The target is a polyketide cyclase from Pseudomonadota.

Target sequence: MSTDSQLEQNKAIVRDFFQKVFVEHEVDAGLLNFRPDYIQHNPMVPTGLEAVRAAFKQGIQNVSTEIKRIIAEGDLVVVHHHFKFDPASLGAAVIDIFRIENGKIAEHWDVMTPVPEKPNNNNSMF

Starting minibinder sequence: MKNPVRILMAFGVPLKEEGDYAYFTFAALFMLGGRMKPELKIVKFEPNDPEFDKKYDEAFEEFLEEVRRLN

Structure prediction before any mutation:
């Protein structure tokens, strides 16, 4: 069972990763928050730090993201954010789930839904 | 062409080393007909090949062209 202080610390680990990678473009520094053997559940990326480092270094210059909500419970951190593939894109709504173990990201899942051009209501995905 | 392929992101990442080969996964996330789809291709290279970078880049560009033709 995680304490309130531990939950805030877990959220801070994930916020630091997002800040360093997506805002500062310091991929290696941001990935210090990850275990080298972290488990990846996104089928486009092999497990482990080497693969995700390569993916970020190839894509980071054109992408951006904005955190909308971040929630922590137990050893999990959930991030709801608006990811853009490039400055002109509508982007996607993304939910990332991270499991934290000993102060490091040990496991990652995600789901992604593209933002539609013609939504059926005026309530954004964010 | 009514719904052209639009590549949202693409990358090549190391997958494994086995024998004298380094294996990579090429991945693209693309839109076709309002649907977001992945495309994956596993390729291998001899990592000590003096032309490794050139052969890698050529294979990656070929992969992107294959994805663009999926429409």
């Amino acid at each position: 069972m995680s304490t309130d202080s531990q939950l805030e610390q877990n959220k801070a680990i994930v916020r630091d990763f997002f800040q360093k990678v997506f805002v500062e473009h310091e991929v290696d520094a941001g990935l210090l928050n990850f275990r080298p053997d972290y488990i990846q559940h996104n089928p486009m990326v092999p497990t482990g730090l080497e693969a995700v480092r390569a993916a970020f270094k190839q894509g980071i210059q054109n992408v951006s993201t904005e955190i909308k909500r971040i929630i922590a419970e137990g050893d999990l951190v959930v991030v709801h954010h608006h990811f853009k593939f490039d400055p002109a894109s509508l982007g996607a709504a993304v939910i990332d789930i991270f499991r934290i173990e000993n102060g490091k990201i040990a496991e990652h899942w995600d789901v992604m839904t593209p933002v539609p051009e013609k939504p059926n209501n005026n309530n954004s995905m964010f | 062409m009514k719904n052209p392929v639009r590549i949202l992101m693409a990358f090549g990442v190391p997958l494994k080393e086995e024998g004298d080969y380094a294996y990579f996964t090429f991945a693209a996330l693309f839109m076709l007909g309002g649907r977001m789809k992945p495309e994956l291709k596993i390729v291998k290279f001899e990592p000590n090949d003096p032309e490794f970078d050139k052969k890698y880049d050529e294979a990656f560009e070929e992969f992107l062209e294959e994805v663009r033709r999926l429409n």

All structures and binding changes described here are computed predictions, not laboratory observations.

Problem: Is the predicted effect of the binder mutation M9I on affinity positive, negative, or null?

Solution: Negative. In the starting design, M9 sits on the binder's first strand and rests against the target's F83 and F85. With isoleucine there, the binder has no reliable placement on the target. A long, flexible methionine probably fits against these aromatic rings better than a shorter, branched side chain. The starting sequence remains the working design.

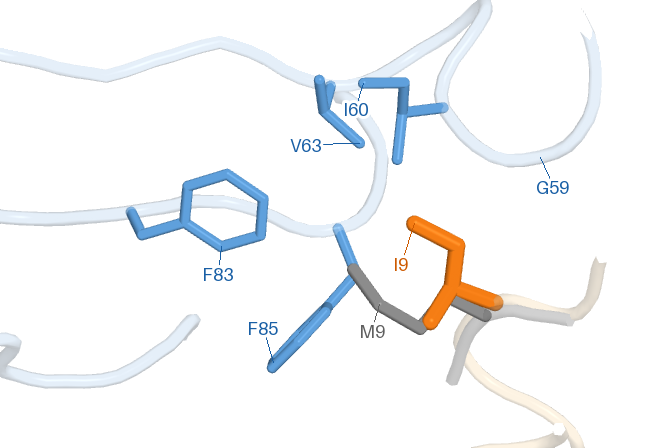
M9I is shown near target F83 and F85, with the old side chain in gray, the new one in orange and target residues in blue. The close-ups each come from a single predicted structure, whose polar contacts are dashed; the text goes by what most predictions agree on, which may be fewer bonds.

Problem: Is the M9I+F24I+E46D variant predicted to bind better than, worse than, or the same as the working design?

Solution: Far worse. The methionine that meets target F83 and F85 is again replaced, and the binding arrangement becomes uncertain. Neither F24, on the binder's second strand, nor E46, in a loop, had a stable contact with the target. Their contacts therefore cannot explain why this variant falls further than M9I alone.

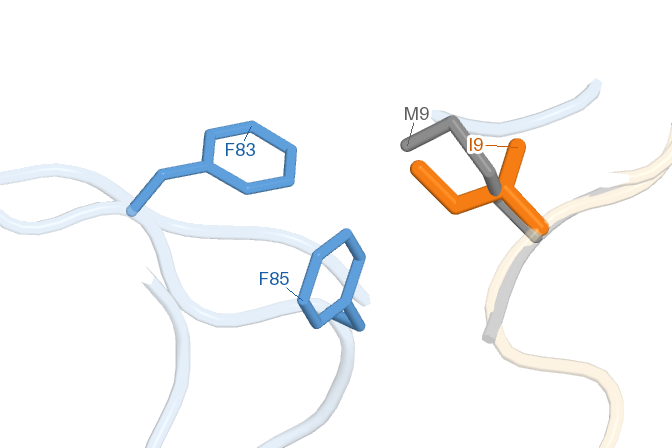
M9I is shown beside target F83 and F85, with the variant overlaid on the earlier design's pose.

Problem: How would you categorise the expected effect of G12L: affinity-enhancing, affinity-reducing, or affinity-neutral?

Solution: Strongly affinity-reducing, by prediction. G12, on the binder's first strand, makes a backbone hydrogen bond to target Q58, and the leucine variant cannot be docked with confidence. Glycine has only a hydrogen for a side chain, so it may permit a close approach or a backbone shape that leucine prevents.

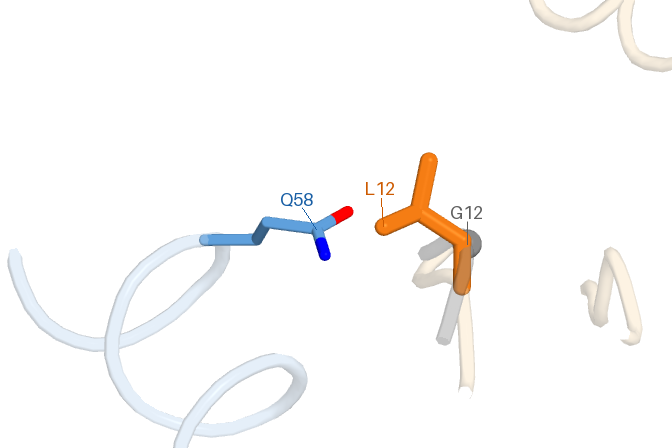
G12L is shown beside target Q58, with the variant superimposed on the earlier design's pose.

Problem: Is the modelled interaction with the target likely to be reinforced by K37L?

Solution: No, it is predicted to be severely undermined. K37 lies on the binder's third strand and has no lasting contact with the target, yet swapping its charge for a hydrophobic side chain in this sequence leaves the complex poorly defined. The contacts do not explain the loss.

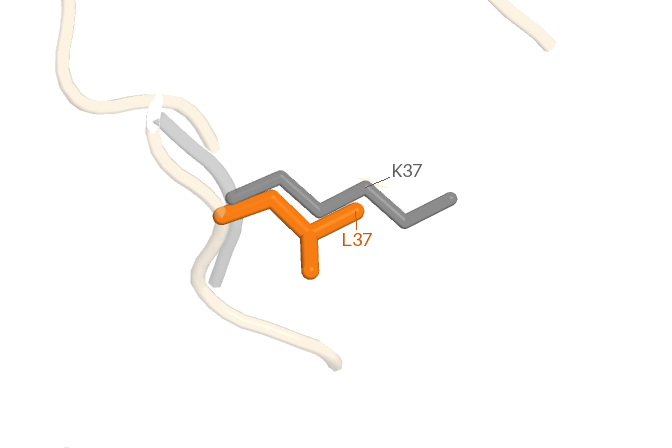
K37L is shown on the binder, with no target residue near enough to draw.

Problem: Could F11V+L29V cost the binder some of its predicted grip on the target?

Solution: Yes, the predicted grip loosens greatly. Binder F11, on the first strand, lies against target M44, V45, A55 and Q58, while binder L29, on the second, meets target M44 and F85. No dependable arrangement emerges for the variant. Valine is still hydrophobic but may be too short to fill these spaces, although the two mutations cannot be judged separately.

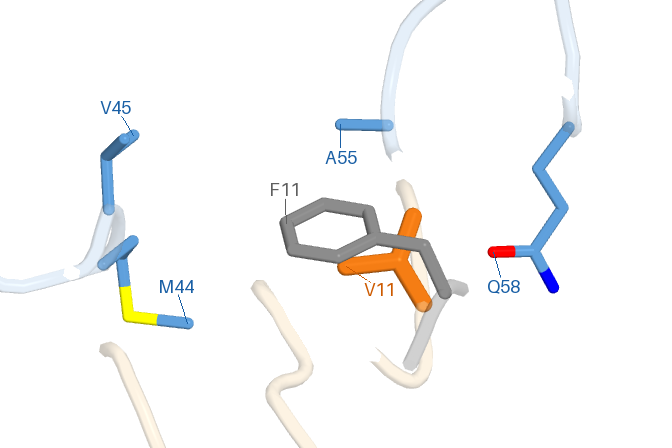
F11V is shown among target M44, V45, A55 and Q58.

Problem: Is the computed effect of P38Q+P47K on affinity positive, negative, or null?

Solution: Negative, by a wide margin. P38, on the binder's third strand, rests on target M44, whereas the binder's loop residue P47 has no regular partner on the target. The variant's position is uncertain. Disturbing the M44 contact is one possible cause, but this pair does not establish that either proline is required.

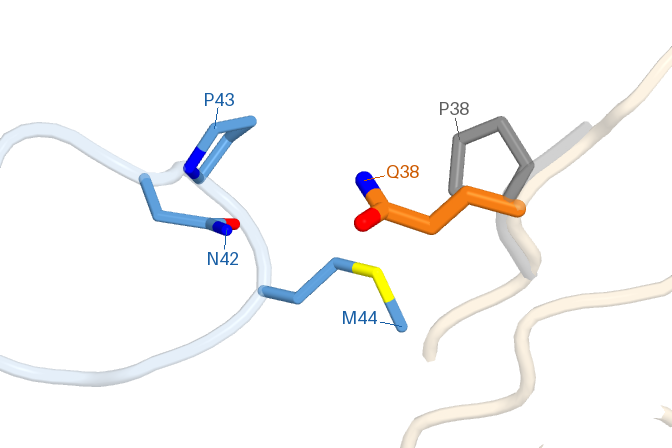
P38Q is shown near target N42, P43 and M44, with the variant overlaid on the earlier design's pose.

Problem: Can you tell me whether P4K+T25S+E46D is predicted to be better than, worse than, or the same as the working design at binding the target?

Solution: Better. T25, on the binder's second strand, only grazes target P46, and the smaller serine makes no consistent contact in this variant. Binder loop positions 4 and 46 have no stable target contact before or after, and binder V13 loses its contact with target A54. None of this explains the gain, and no single mutation can take the credit. All three enter the working design.

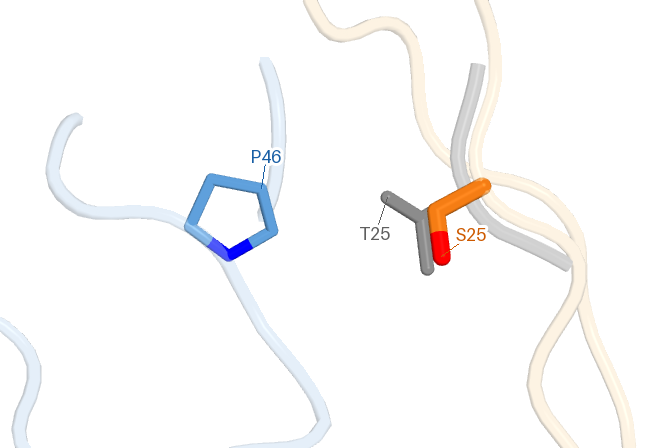
T25S is shown beside target P46.

Problem: Is R6K+M9I+N48D expected to be affinity-enhancing, affinity-reducing, or affinity-neutral?

Solution: Sharply affinity-reducing in the prediction. Binder M9 leans on target F85 in the working design, while the binder's first-strand R6 and loop N48 have no persistent target contacts. The variant has no trustworthy bound position. M9I is the natural suspect because it was harmful alone, though the other mutations may contribute.

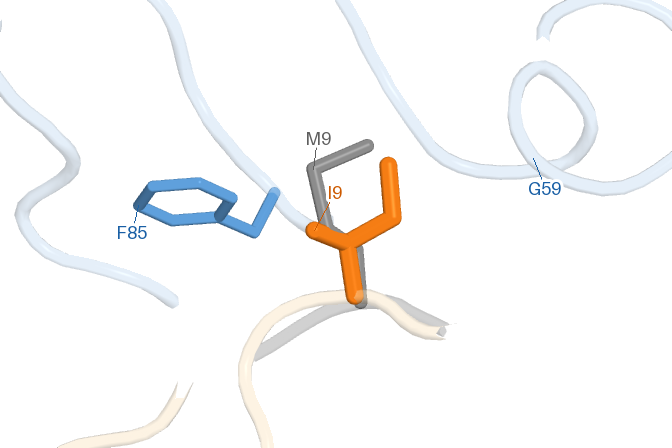
M9I is shown near target G59 and F85, with the variant placed on the earlier design's pose.

Problem: Is Y56R likely to reinforce the modelled interaction with the target?

Solution: Yes, it is predicted to be reinforced. Y56, on the binder's helix, just brushes target Q58, and the arginine has no lasting target contact. Elsewhere, binder V13 regains its contact with target A54. Trading an aromatic ring for a flexible, charged side chain may therefore help indirectly, perhaps by letting the first strand settle against the target. Y56R joins the working design.

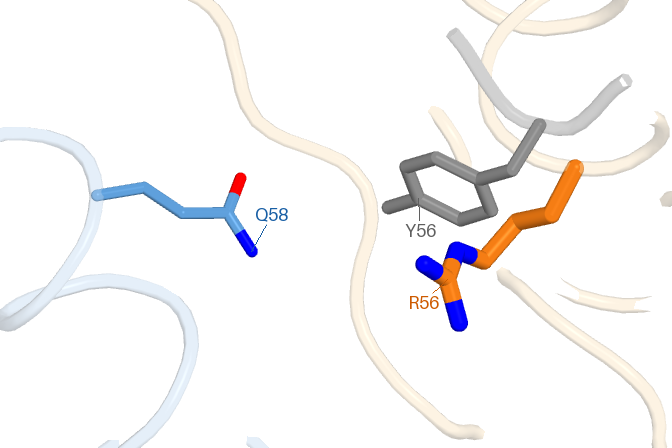
Y56R is shown with target Q58.

Problem: Could L8A+L29S+L40I cost the binder some of its modelled grip?

Solution: Yes, the modelled grip loosens a great deal. Binder L8, on the first strand, sits against target F85, but alanine only skims target F83, F85 and M112. Binder L29 presses on target M44 and F85, while serine barely reaches M44. On the binder's third strand, I40 keeps the leucine's contact with target M44, but binder A27 loses its own. The likeliest cause is the loss of hydrophobic bulk at positions 8 and 29, though neither mutation is tested alone.

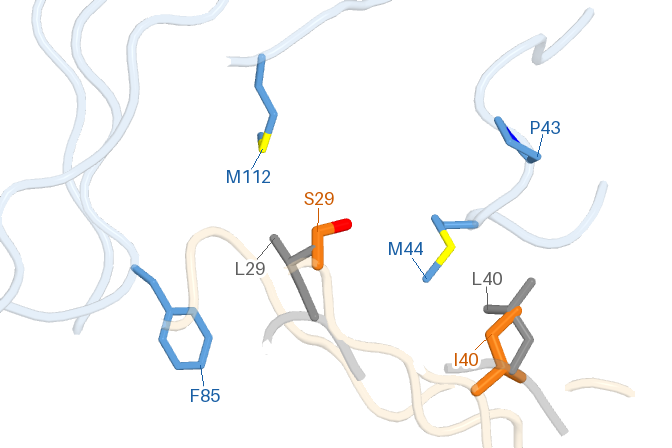
L29S and L40I are shown with target P43, M44, F85 and M112.

Problem: Is the effect of V13E+A28E on predicted affinity positive, negative, or null?

Solution: Strongly negative. V13, on the binder's first strand, nestles among target P46, A51, A54 and A55, and A28, on its second, lightly touches target M44. With both glutamates present, no convincing complex is predicted. Either mutation could push a negative charge against nonpolar side chains, which offer little to replace the water it must shed.

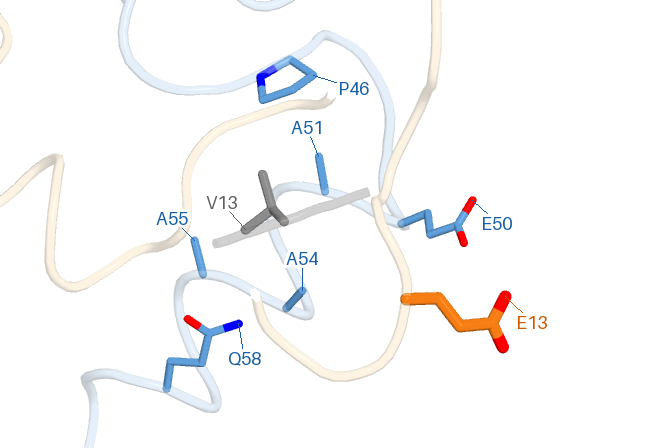
V13E is shown near target P46, A51, A54 and A55, with the variant overlaid on the earlier design's pose.

Problem: Would you expect L8W+P14K+A27N to bind better than, worse than, or the same as the working design?

Solution: Far worse, according to the prediction. On the binder's first strand, L8 meets target F85 and P14 meets target E50, while A27 on the second meets target M44. The variant cannot be placed reliably, so there is no evidence of a salt bridge from the new lysine to target E50. Tryptophan may be too bulky or asparagine too polar, and losing proline may loosen the backbone, but these possibilities cannot be separated.

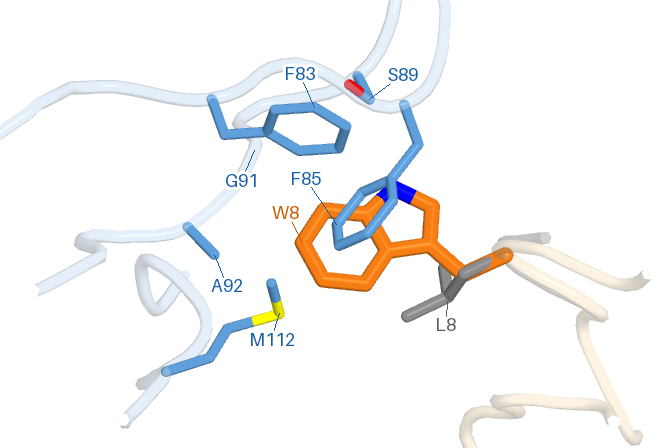
L8W is shown near target F83, F85 and M112, with the variant superimposed on the earlier design's pose.

Problem: Which category fits the computed effect of R6K+K37L: affinity-enhancing, affinity-reducing, or affinity-neutral?

Solution: Affinity-enhancing, as computed. Neither binder position holds a stable target contact before or after, but binder M36, next to position 37 on the third strand, gains one with target T113. A small adjustment of that strand might contribute. K37L alone was very harmful in the starting design, so its effect appears to depend on R6K, on the mutations already adopted, or on both. The pair is carried into the working design.

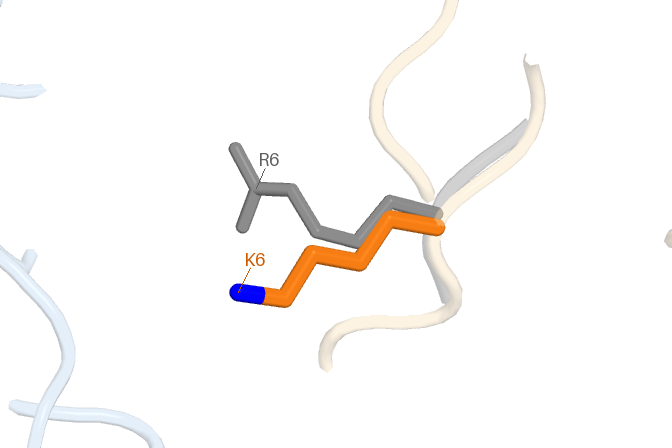
R6K is shown on the binder, with no target residue within drawing distance.

Problem: Is the computed interaction with the target likely to be reinforced by V13E alone?

Solution: No, it is predicted to be badly undermined. Valine fits against target P46, A51, A54 and A55, whereas glutamate leaves the binder without a well-defined position. V13E is thus damaging even without A28E. This patch probably needs a compact nonpolar partner, and the nearby target E50 may also repel an added negative charge.

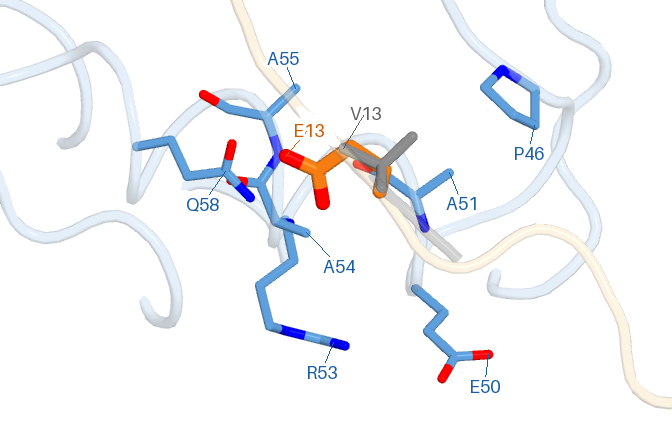
V13E is shown near target P46, E50, A51, A54 and A55, with the variant placed on the earlier design's pose.

Problem: Could P38Q+K44R+P47K cost the binder some of its expected grip?

Solution: No, the expected grip stays about as before. Binder Q38 rests on target M44 as the proline did, and binder positions 44, on the third strand, and 47 remain without regular target contacts. Glutamine can evidently serve at position 38 here. The contacts do not reveal whether K44R or the mutations already adopted account for the contrast with P38Q+P47K earlier. The working design is unchanged.

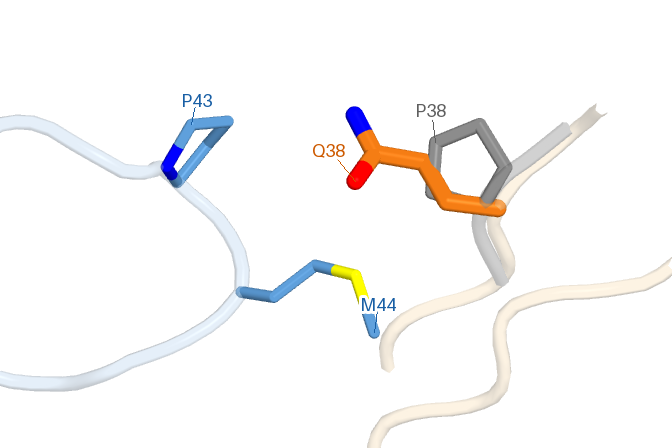
P38Q is shown beside target P43 and M44.

Problem: Is the modelled effect of P47K alone on affinity positive, negative, or null?

Solution: Essentially null. Neither proline nor lysine at this binder loop position engages the target consistently, and the loop seems to tolerate the added charge and flexibility in this sequence. The working design keeps P47.

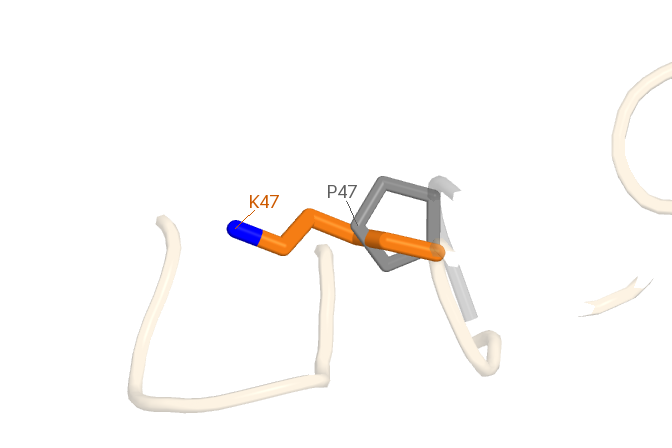
P47K is shown on the binder, with no target residue close enough to include.

Problem: Is the S25Y variant predicted to bind better than, worse than, or the same as the working design?

Solution: Far worse. In the current working design, binder S25 rests against target P46. Tyrosine keeps that contact and adds a hydrogen bond to the backbone of target P43, but binder F11 loses its contacts with target M44, V45 and Q58. The large ring probably shifts the binder, and the new bond seems poor compensation for the lost packing.

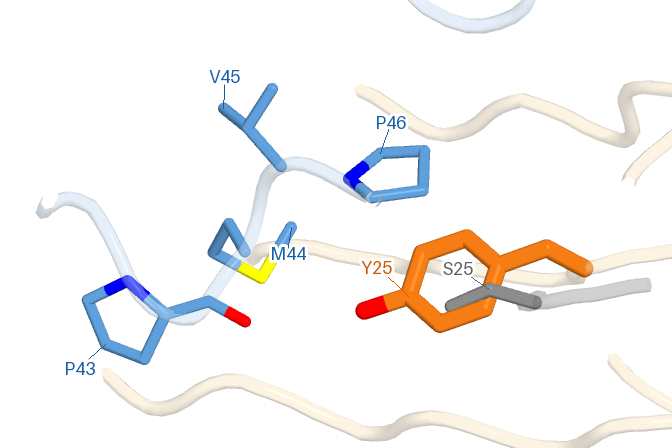
S25Y is shown with target P43, M44, V45 and P46.

Problem: How would you categorise the predicted effect of L8P: affinity-enhancing, affinity-reducing, or affinity-neutral?

Solution: Affinity-reducing, as modelled. Proline retains the leucine's contact with target F85, while binder M36 gains a contact with target F85 and loses the one with T113. Proline restricts the backbone and lacks the amide hydrogen used to pair strands, so it may distort the first strand and rearrange the packing nearby. The working design keeps L8.

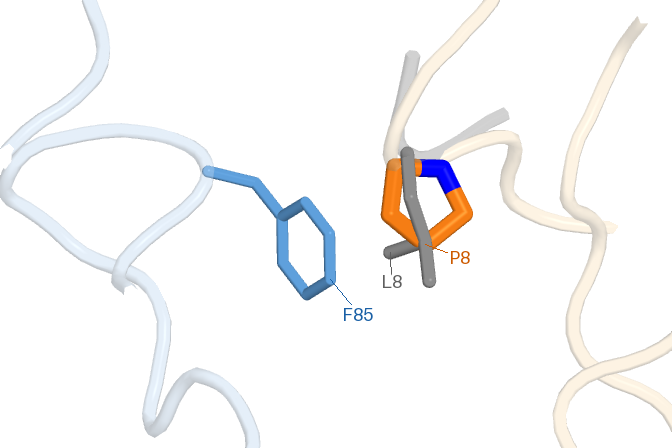
L8P is shown beside target F85.

The best design overall carries P4K+R6K+T25S+K37L+E46D+Y56R. It is predicted to bind far better than the starting design, and its interface is modelled with confidence.

Final sequence: MKNKVKILMAFGVPLKEEGDYAYFSFAALFMLGGRMLPELKIVKFDPNDPEFDKKRDEAFEEFLEEVRRLN

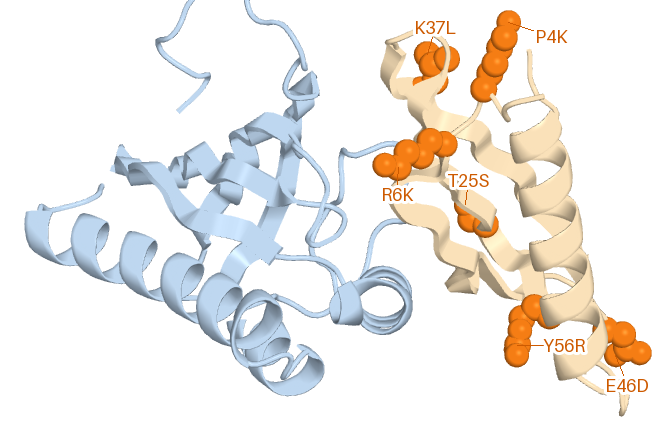
The whole final complex is shown with the target in pale blue, the binder in pale orange and the side chains that differ from the start as orange spheres.

For this target, the predictions favor a largely hydrophobic face spread across the binder's strands. On the first strand, they favor leucine at position 8 against target F85, flexible methionine at 9 against target F83 and F85, and a large aromatic side chain at 11 against target M44, V45, A55 and Q58. Glycine suits position 12, whose backbone bonds to target Q58, and compact, nonpolar valine suits position 13, among target P46, A51, A54 and A55. The preferences at 8, 9, 12 and 13 have support from single mutations, while the one at 11 is less direct.

Around these, binder A27, L29, P38 and L40 gather on target M44, with L29 also reaching target F85. Glutamine at 38 is tolerated in at least one setting. Binder P14 meets target E50, binder L15 and a small residue at 25 meet target P46, and binder M31 and M36 together cover the target's stretch from M112 to P114.

The predictions argue against shrinking the main hydrophobic side chains, adding bulk at 12 or 25, placing a negative charge at 13, or putting proline at 8. The improvements all come from mutations at the margin of the interface or away from it, where effects can depend on the rest of the sequence. What the predictions favor, then, is keeping the hydrophobic face intact while varying its surroundings and judging each mutation in the design that will carry it.